The target is the C-terminal domain of glutathione S-transferase Mu 3 from Macaca fuscata fuscata: TEEEKIRVDIIENQVMDFRTQLIRLCYSSDHEKLKPQYLEELPGQLKQFSVFLGKFSWFAGEKLTFVDFLTYDILDQNRIFEPKCLDEFPNLKAFMCRFEALEKIAAYIQSDQFFKMPI

The starting design is a 63-residue minibinder: QFSKKENKEQMELIERVLKRQIEQIEEIADEFGFSDKPKVYKSNFFQRIIRLYELAKVYFLNQ

Folding the sequences together gives this model.
Amino acid sequence: TEEEKIRVDIIENQVMDFRTQLIRLCYSSDHEKLKPQYLEELPGQLKQFSVFLGKFSWFAGEKLTFVDFLTYDILDQNRIFEPKCLDEFPNLKAFMCRFEALEKIAAYIQSDQFFKMPI
Amino acid sequence: QFSKKENKEQMELIERVLKRQIEQIEEIADEFGFSDKPKVYKSNFFQRIIRLYELAKVYFLNQ
């Protein structure tokens, strides 16, 4: 639907911006000085995703789409970077669990092809 | 649940986005003059992209 297309476009762009900030932090020679600022701003970034998801099960609405894969990945990356960052956002934590509980996803995560990333 | 056609469309959409993310990773690395440290993070980001692509394939194409 048109509303779903709008939601998809918003999320796609938000994920791109969010990842850019983390990439720039990781590449910077001033990493140790920039990390506190990144961590200070992180809850605000996560709040935007939390508000957008609202009470929906998936970011486009009721159906799982490719943007949920994009969002899962960036949230997982930040969870590894800052393990407690999702604690303030119960619906995002629930989303992560819901995504990981999908039968085919859970099977892949348990497989030898899946590996845990340091970031 | 999606049809086979819809699953193919989802795969095409995520492939487009992941290509853009790869380009973004490279552009930022170039901006910093590429050193050993960015090289290590660049590899980790590419591995995440590969893993994300495999997750999508498992879900949309292995149905």
């Amino acid at each position: 639907t048109e509303e779903e297309k709008i939601r998809v476009d918003i999320i796609e762009n938000q994920v791109m911006d969010f990842r850019t900030q983390l990439i720039r932090l990781c590449y910077s020679s001033d990493h140790e000085k920039l990390k506190p600022q990144y961590l200070e701003e992180l809850p605000g970034q996560l709040k935007q995703f939390s508000v957008f998801l609202g009470k929906f099960s998936w970011f486009a609405g009721e159906k799982l789409t490719f943007v949920d894969f994009l969002t899962y990945d960036i949230l997982d990356q930040n969870r590894i970077f800052e393990p407690k960052c999702l604690d303030e956002f119960p619906n995002l934590k629930a989303f992560m669990c819901r995504f990981e509980a999908l039968e085919k996803i859970a099977a892949y995560i348990q497989s030898d092809q899946f590996f845990k990333m340091p970031i | 649940q999606f049809s086979k056609k819809e699953n193919k469309e989802q795969m095409e959409l995520i492939e487009r986005v992941l290509k853009r993310q790869i380009e973004q990773i490279e552009e930022i690395a170039d901006e910093f003059g590429f050193s050993d440290k960015p090289k290590v993070y660049k590899s980790n980001f590419f591995q995440r992209i590969i893993r994300l692509y495999e997750l999508a394939k498992v879900y949309f194409l292995n149905q």

Two binder helices cover a mostly helical site. On the target, it spans a hydrophobic patch (Phe66, Phe69, Leu70), a second patch around Ile23, Cys26 and Tyr27, the acidic Asp73 and Asp76, and residues from Lys104 to Ile119. All structures and outcomes here are model-based predictions, untested by experiment. Each mutant is made from and compared with the parent, meaning the best design so far.

## Ile25Val

Is the Ile25Val mutant predicted to bind better or worse than the parent?

Prediction: Neither; it is about the same. Binder Ile25 grazes target Ile23 and Tyr27, while valine rests against Tyr27. The extra carbon seems dispensable, and the parent stays.

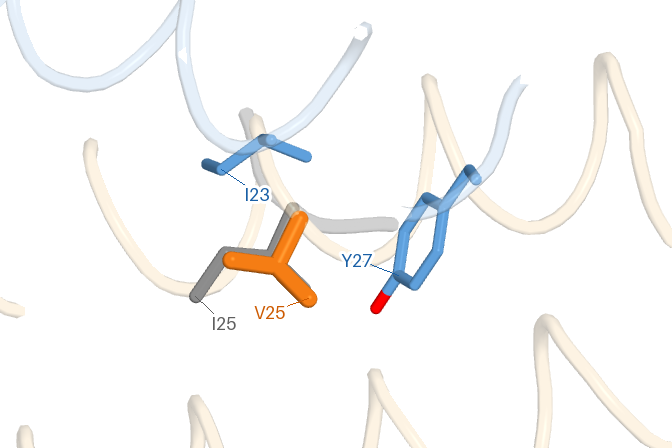
Ile25Val, with the old side chain in gray, the new in orange, and target Ile23 and Tyr27 in blue. These views use one predicted model apiece and draw its polar contacts as dashes; the description keeps to bonds found in a majority of the models.

## Gln10Lys

What is the expected binding outcome of Gln10Lys?

Prediction: Probably diminished binding. Glutamine lies against target Thr65 and hydrogen-bonds to the Phe66 backbone. Lysine finds no lasting partner, and nearby packing shifts. Glutamine, which stays, may anchor this end of the binder's first helix.

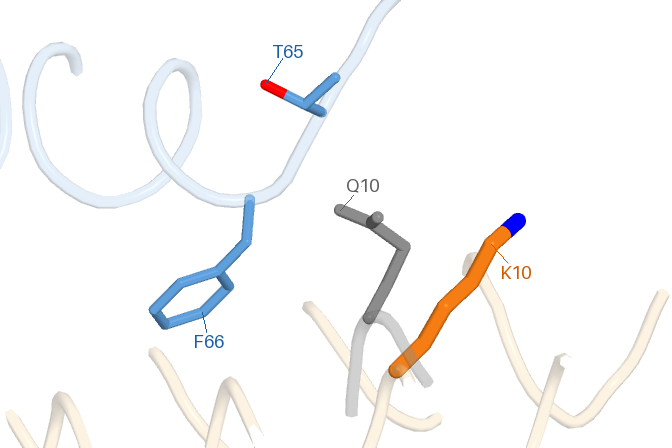
Gln10Lys beside target Thr65 and Phe66.

## Tyr41His

Is modelled binding lower or higher after Tyr41His?

Prediction: Essentially the same. Tyrosine touches target Cys26, Tyr27 and Ile119, whereas the smaller histidine keeps only Cys26. New contacts elsewhere, including binder Phe45 with target Gln77, may compensate. The parent is unchanged.

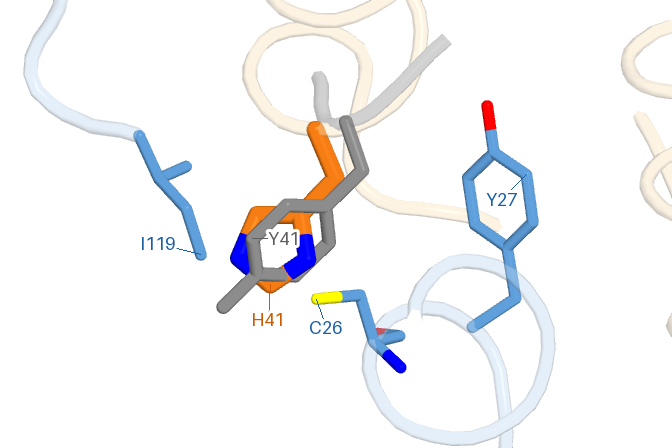
Tyr41His with target Cys26, Tyr27 and Ile119.

## Pro38Val

Does Pro38Val retain, exceed or fall short of the parent's predicted binding?

Prediction: It exceeds it, and is carried forward. Both side chains contact target Tyr27, but neighbouring binder Lys37 gains a hydrogen bond to the target's Ser28 backbone. Removing proline's rigid ring may let the second helix settle while preserving hydrophobic contact.

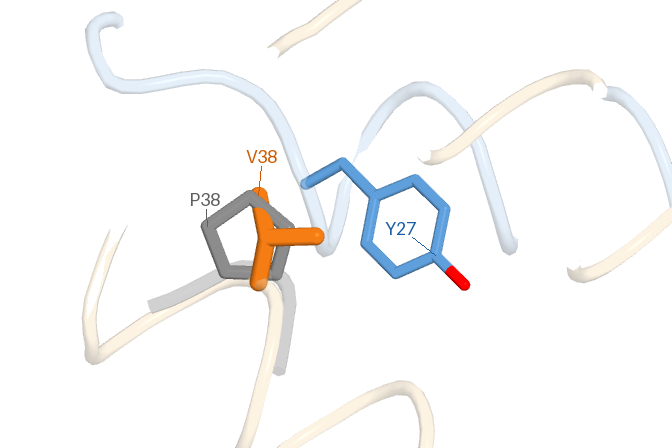
Pro38Val beside target Tyr27.

## Glu54Asp

Should Glu54Asp be expected to bind better or worse than the parent?

Prediction: About the same. Glutamate only brushes target Tyr108. The shorter aspartate keeps the charge and makes fuller contact, without evident benefit, and is not adopted.

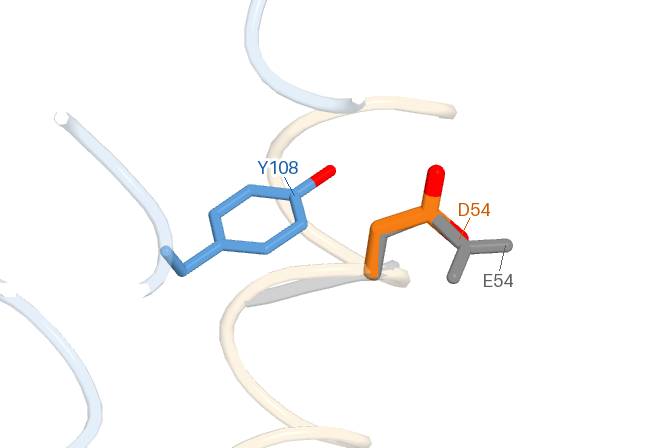
Glu54Asp beside target Tyr108.

## Asn44Trp

What is Asn44Trp expected to do to binding?

Prediction: Probably improve it. Asparagine scarcely reaches target Met117, Pro118 and Ile119. Tryptophan lies against the last two, and binder Arg48 gains a hydrogen bond to the target's Ile119 backbone. The broad indole ring plausibly suits this nonpolar stretch. This mutant becomes the parent.

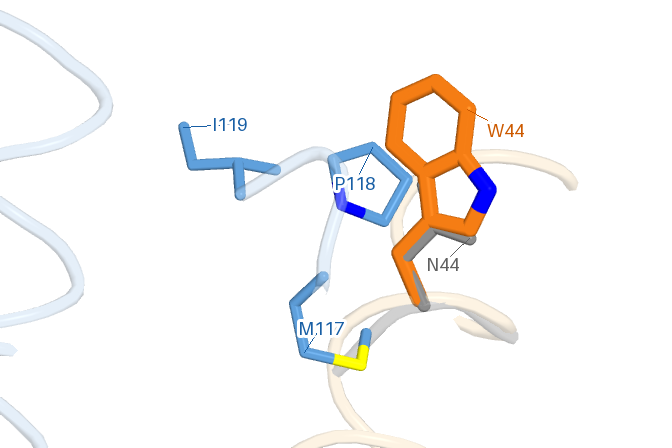
Asn44Trp with target Met117, Pro118 and Ile119.

## Ile25Val+Arg48His

Is computed binding lower or higher after Ile25Val+Arg48His?

Prediction: Lower, so neither is kept. Binder position 25 retains its backbone hydrogen bond to target Tyr27. Arginine forms salt bridges with target Asp73 and Asp76; the shorter, mostly neutral histidine loses both, though it hydrogen-bonds to Asp73. Since Ile25Val alone is neutral in an earlier parent, losing arginine is the likelier cause.

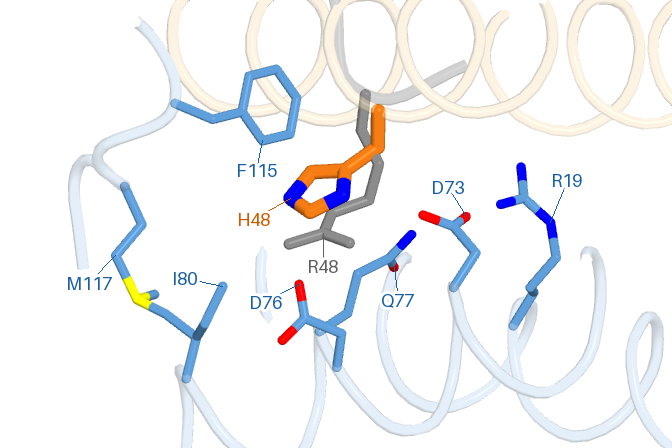
Arg48His among target residues including Asp73, Asp76, Gln77 and Met117.

## Val58Tyr

Does Val58Tyr match, exceed or fall short of the parent's modelled binding?

Prediction: It matches it. Either residue contacts target Lys104 and Tyr108, and with the larger ring, gains elsewhere appear to be offset by losses. Valine stays.

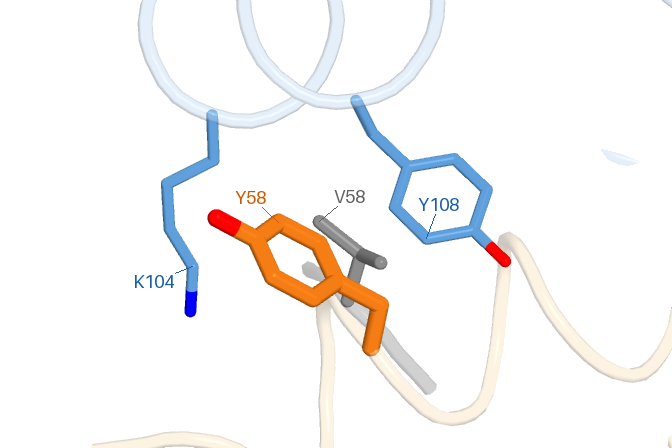
Val58Tyr with target Lys104 and Tyr108.

## Phe32Val

If I order Phe32Val, should I expect better or worse binding than the parent's?

Prediction: Neither. Phenylalanine covers target Arg24, Tyr27 and Ser28, while valine reaches only Tyr27. A small hydrophobic group seems sufficient here, but the parent stands.

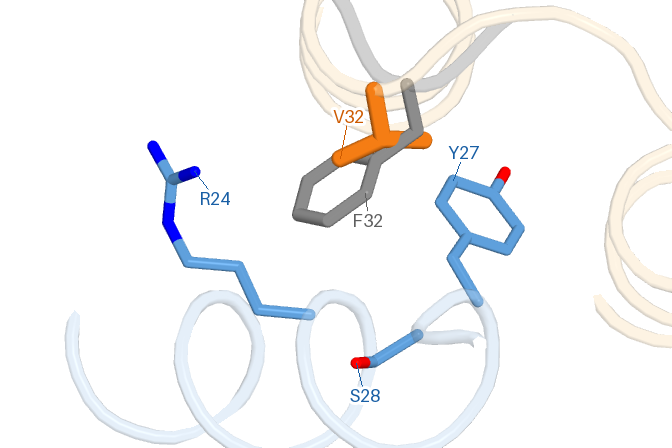
Phe32Val with target Arg24, Tyr27 and Ser28.

## Gln63Glu

What binding outcome is expected from Gln63Glu?

Prediction: Probably unchanged binding. The binder's terminal glutamine touches target Lys104. Glutamate holds no stable contact despite its complementary charge, and binder Asn62 loses its hydrogen bond to that lysine. The tail seems to contribute little, and the substitution is dropped.

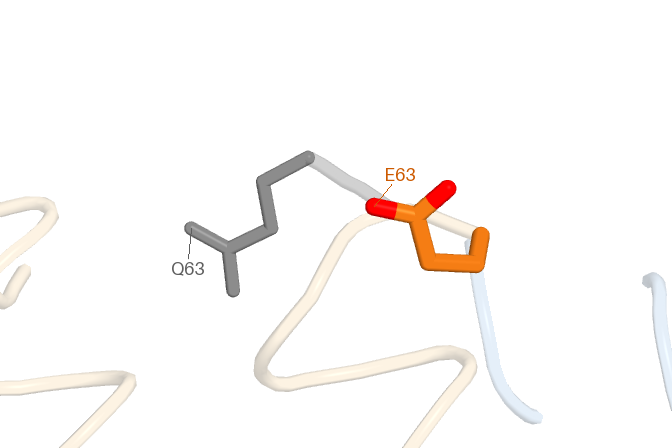
Gln63Glu, with the old binder laid onto the new pose and no target residue near enough to draw.

## Lys37Arg

Does Lys37Arg leave predicted binding lower or higher?

Prediction: Higher. Lysine hydrogen-bonds to the target's Ser28 backbone. Arginine keeps that bond, adds others to the target's Cys26 backbone and His31, and nestles against both residues. Its flat guanidinium group can serve several partners at once, which probably explains the gain. It joins the parent.

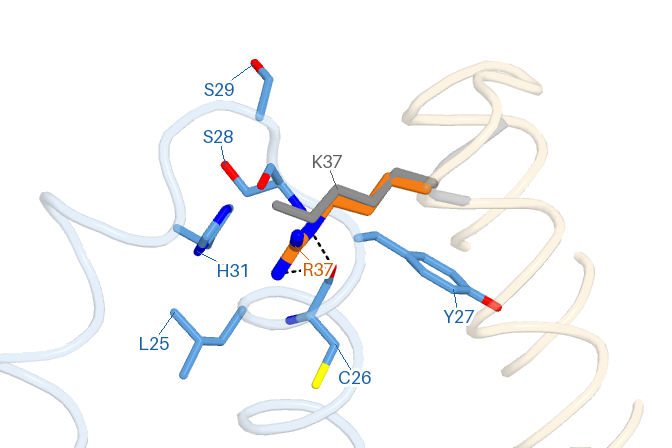
Lys37Arg among target residues including Cys26, Ser28 and His31.

## Ile14Asn+Tyr41His

Does Ile14Asn+Tyr41His retain, exceed or fall short of the parent's computed binding?

Prediction: It falls short and is discarded. Isoleucine sits against target Phe66 and Leu70, which asparagine hardly reaches. Histidine trades tyrosine's contact with target Ile119 for Pro118, and binder Trp44 also loses that isoleucine. Given the earlier tolerance of Tyr41His, a polar amide facing the hydrophobic patch is the main suspect, although histidine could matter more in this parent.

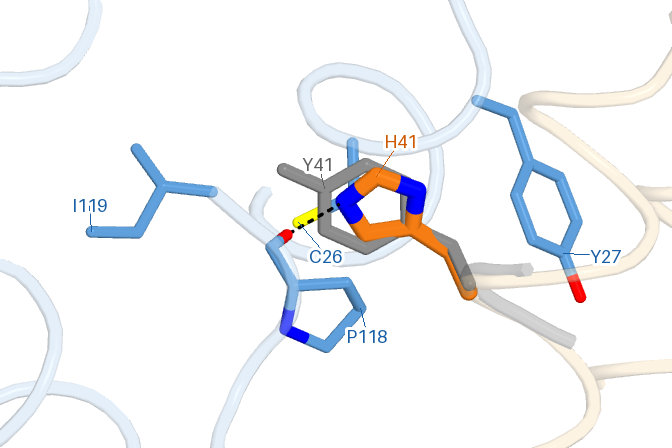
Tyr41His with target Cys26, Tyr27, Pro118 and Ile119.

## Val17Leu

Is Val17Leu predicted to bind better or worse than the parent?

Prediction: Worse, so it is set aside. Valine contacts target Glu12 and Leu70; leucine exchanges Leu70 for Phe66. Binder Ile14 also loses target Leu70, suggesting that the extra bulk disturbs a close fit.

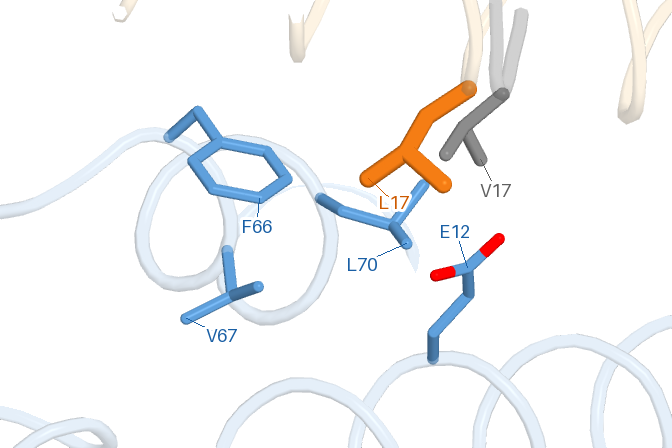
Val17Leu with target Glu12, Phe66, Val67 and Leu70.

## Tyr41Leu+Ala56Glu

What is the expected effect of Tyr41Leu+Ala56Glu?

Prediction: Probably weaker binding. Leucine keeps tyrosine's contacts with target Cys26 and Tyr27 but loses Ile119. Alanine touches target Phe69, while glutamate meets both Phe66 and Phe69. A charge against these nonpolar rings may be costly, but neither substitution is tested alone. The parent stays.

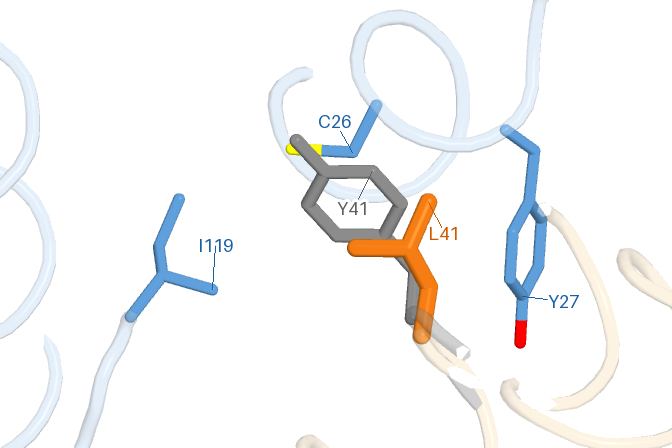
Tyr41Leu with target Cys26, Tyr27 and Ile119.

## Ser43Ala

Is modelled binding lower or higher after Ser43Ala?

Prediction: Neither; essentially the same. Serine and alanine both lack a persistent target contact, so the hydroxyl seems to have no interface role. Serine remains.

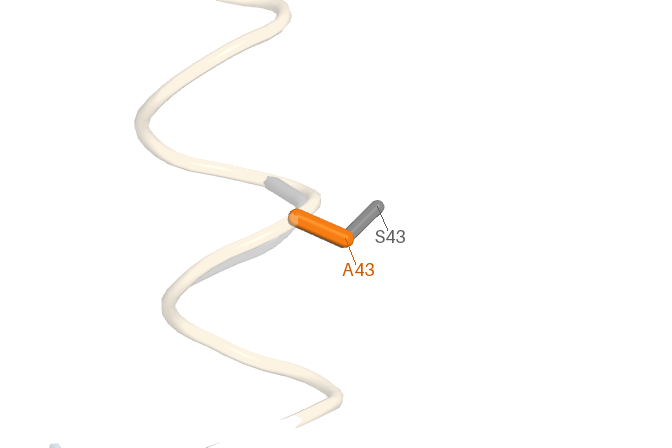
Ser43Ala, with no target residue close enough to show.

## Val17Ala+Glu54Arg

Does Val17Ala+Glu54Arg retain, exceed or fall short of the parent's predicted binding?

Prediction: It exceeds it, and both are kept. Alanine holds target Leu70 and trades Glu12 for Phe66, while arginine leans on target Tyr108, which glutamate only skims. Binder Arg20 and Gln24 gain hydrogen bonds to target Asn13 and the Met16 backbone, respectively, though binder Gln21 loses contacts. Less bulk at position 17 or longer reach at 54 could help, but their effects cannot be separated.

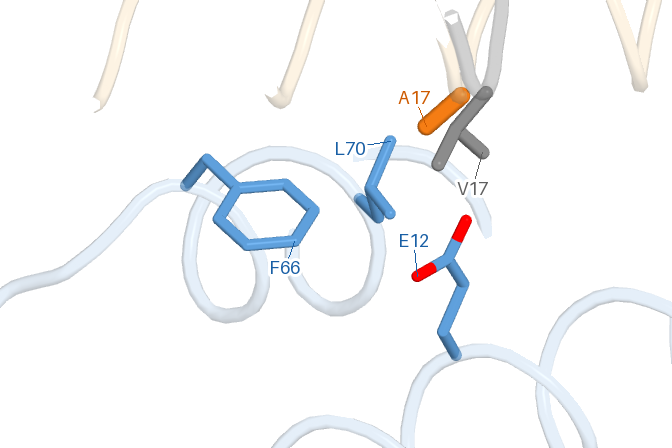
Val17Ala with target Glu12, Phe66 and Leu70.

## Phe45Leu

Would Phe45Leu be expected to bind better or worse than the parent?

Prediction: About the same. Leucine preserves contact with target Ile23 and Tyr27 and gives up Cys26, suggesting that an aromatic ring is optional here. Phenylalanine stays.

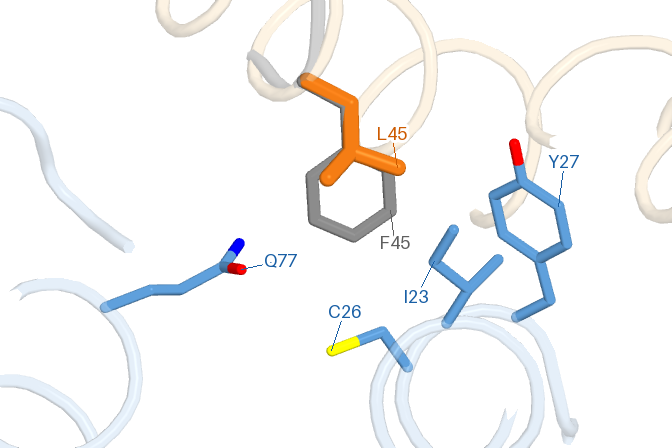
Phe45Leu with target Ile23, Cys26, Tyr27 and Gln77.

## What does this target want from a binder?

The best design overall carries Val17Ala+Lys37Arg+Pro38Val+Asn44Trp+Glu54Arg: QFSKKENKEQMELIERALKRQIEQIEEIADEFGFSDRVKVYKSWFFQRIIRLYRLAKVYFLNQ

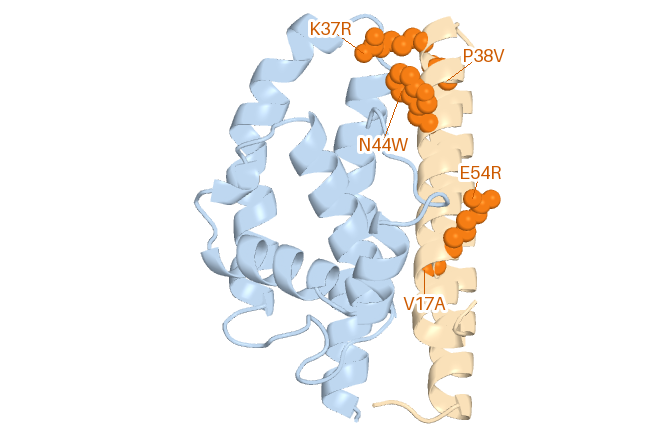
The final complex, with the target in pale blue, the binder in pale orange and side chains changed from the start as orange spheres.

This design is predicted to bind far better than the starting one, with a confidently modelled interface.

The predictions favor nonpolar side chains over target Phe66, Phe69 and Leu70, supplied by binder residues including Ile14, Ala17, Leu52 and Ala56, with binder Gln10 hydrogen-bonding alongside. Around target Cys26 to His31, they favor valine over proline at binder position 38 and arginine's multiple hydrogen bonds at 37. Target Pro118 and Ile119 suit the large ring of binder Trp44, and target Asp73 and Asp76 suit the long, positive side chain of binder Arg48. Binder Ala17 and Arg54 are supported only as a pair.

The single substitutions tried at binder positions 25, 32, 41, 43, 45, 58 and 63 make little predicted difference. The predictions argue against lysine at 10 and leucine at 17 and, less directly because the evidence comes from double mutants, against histidine at 48 and polar or charged groups at 14 and 56.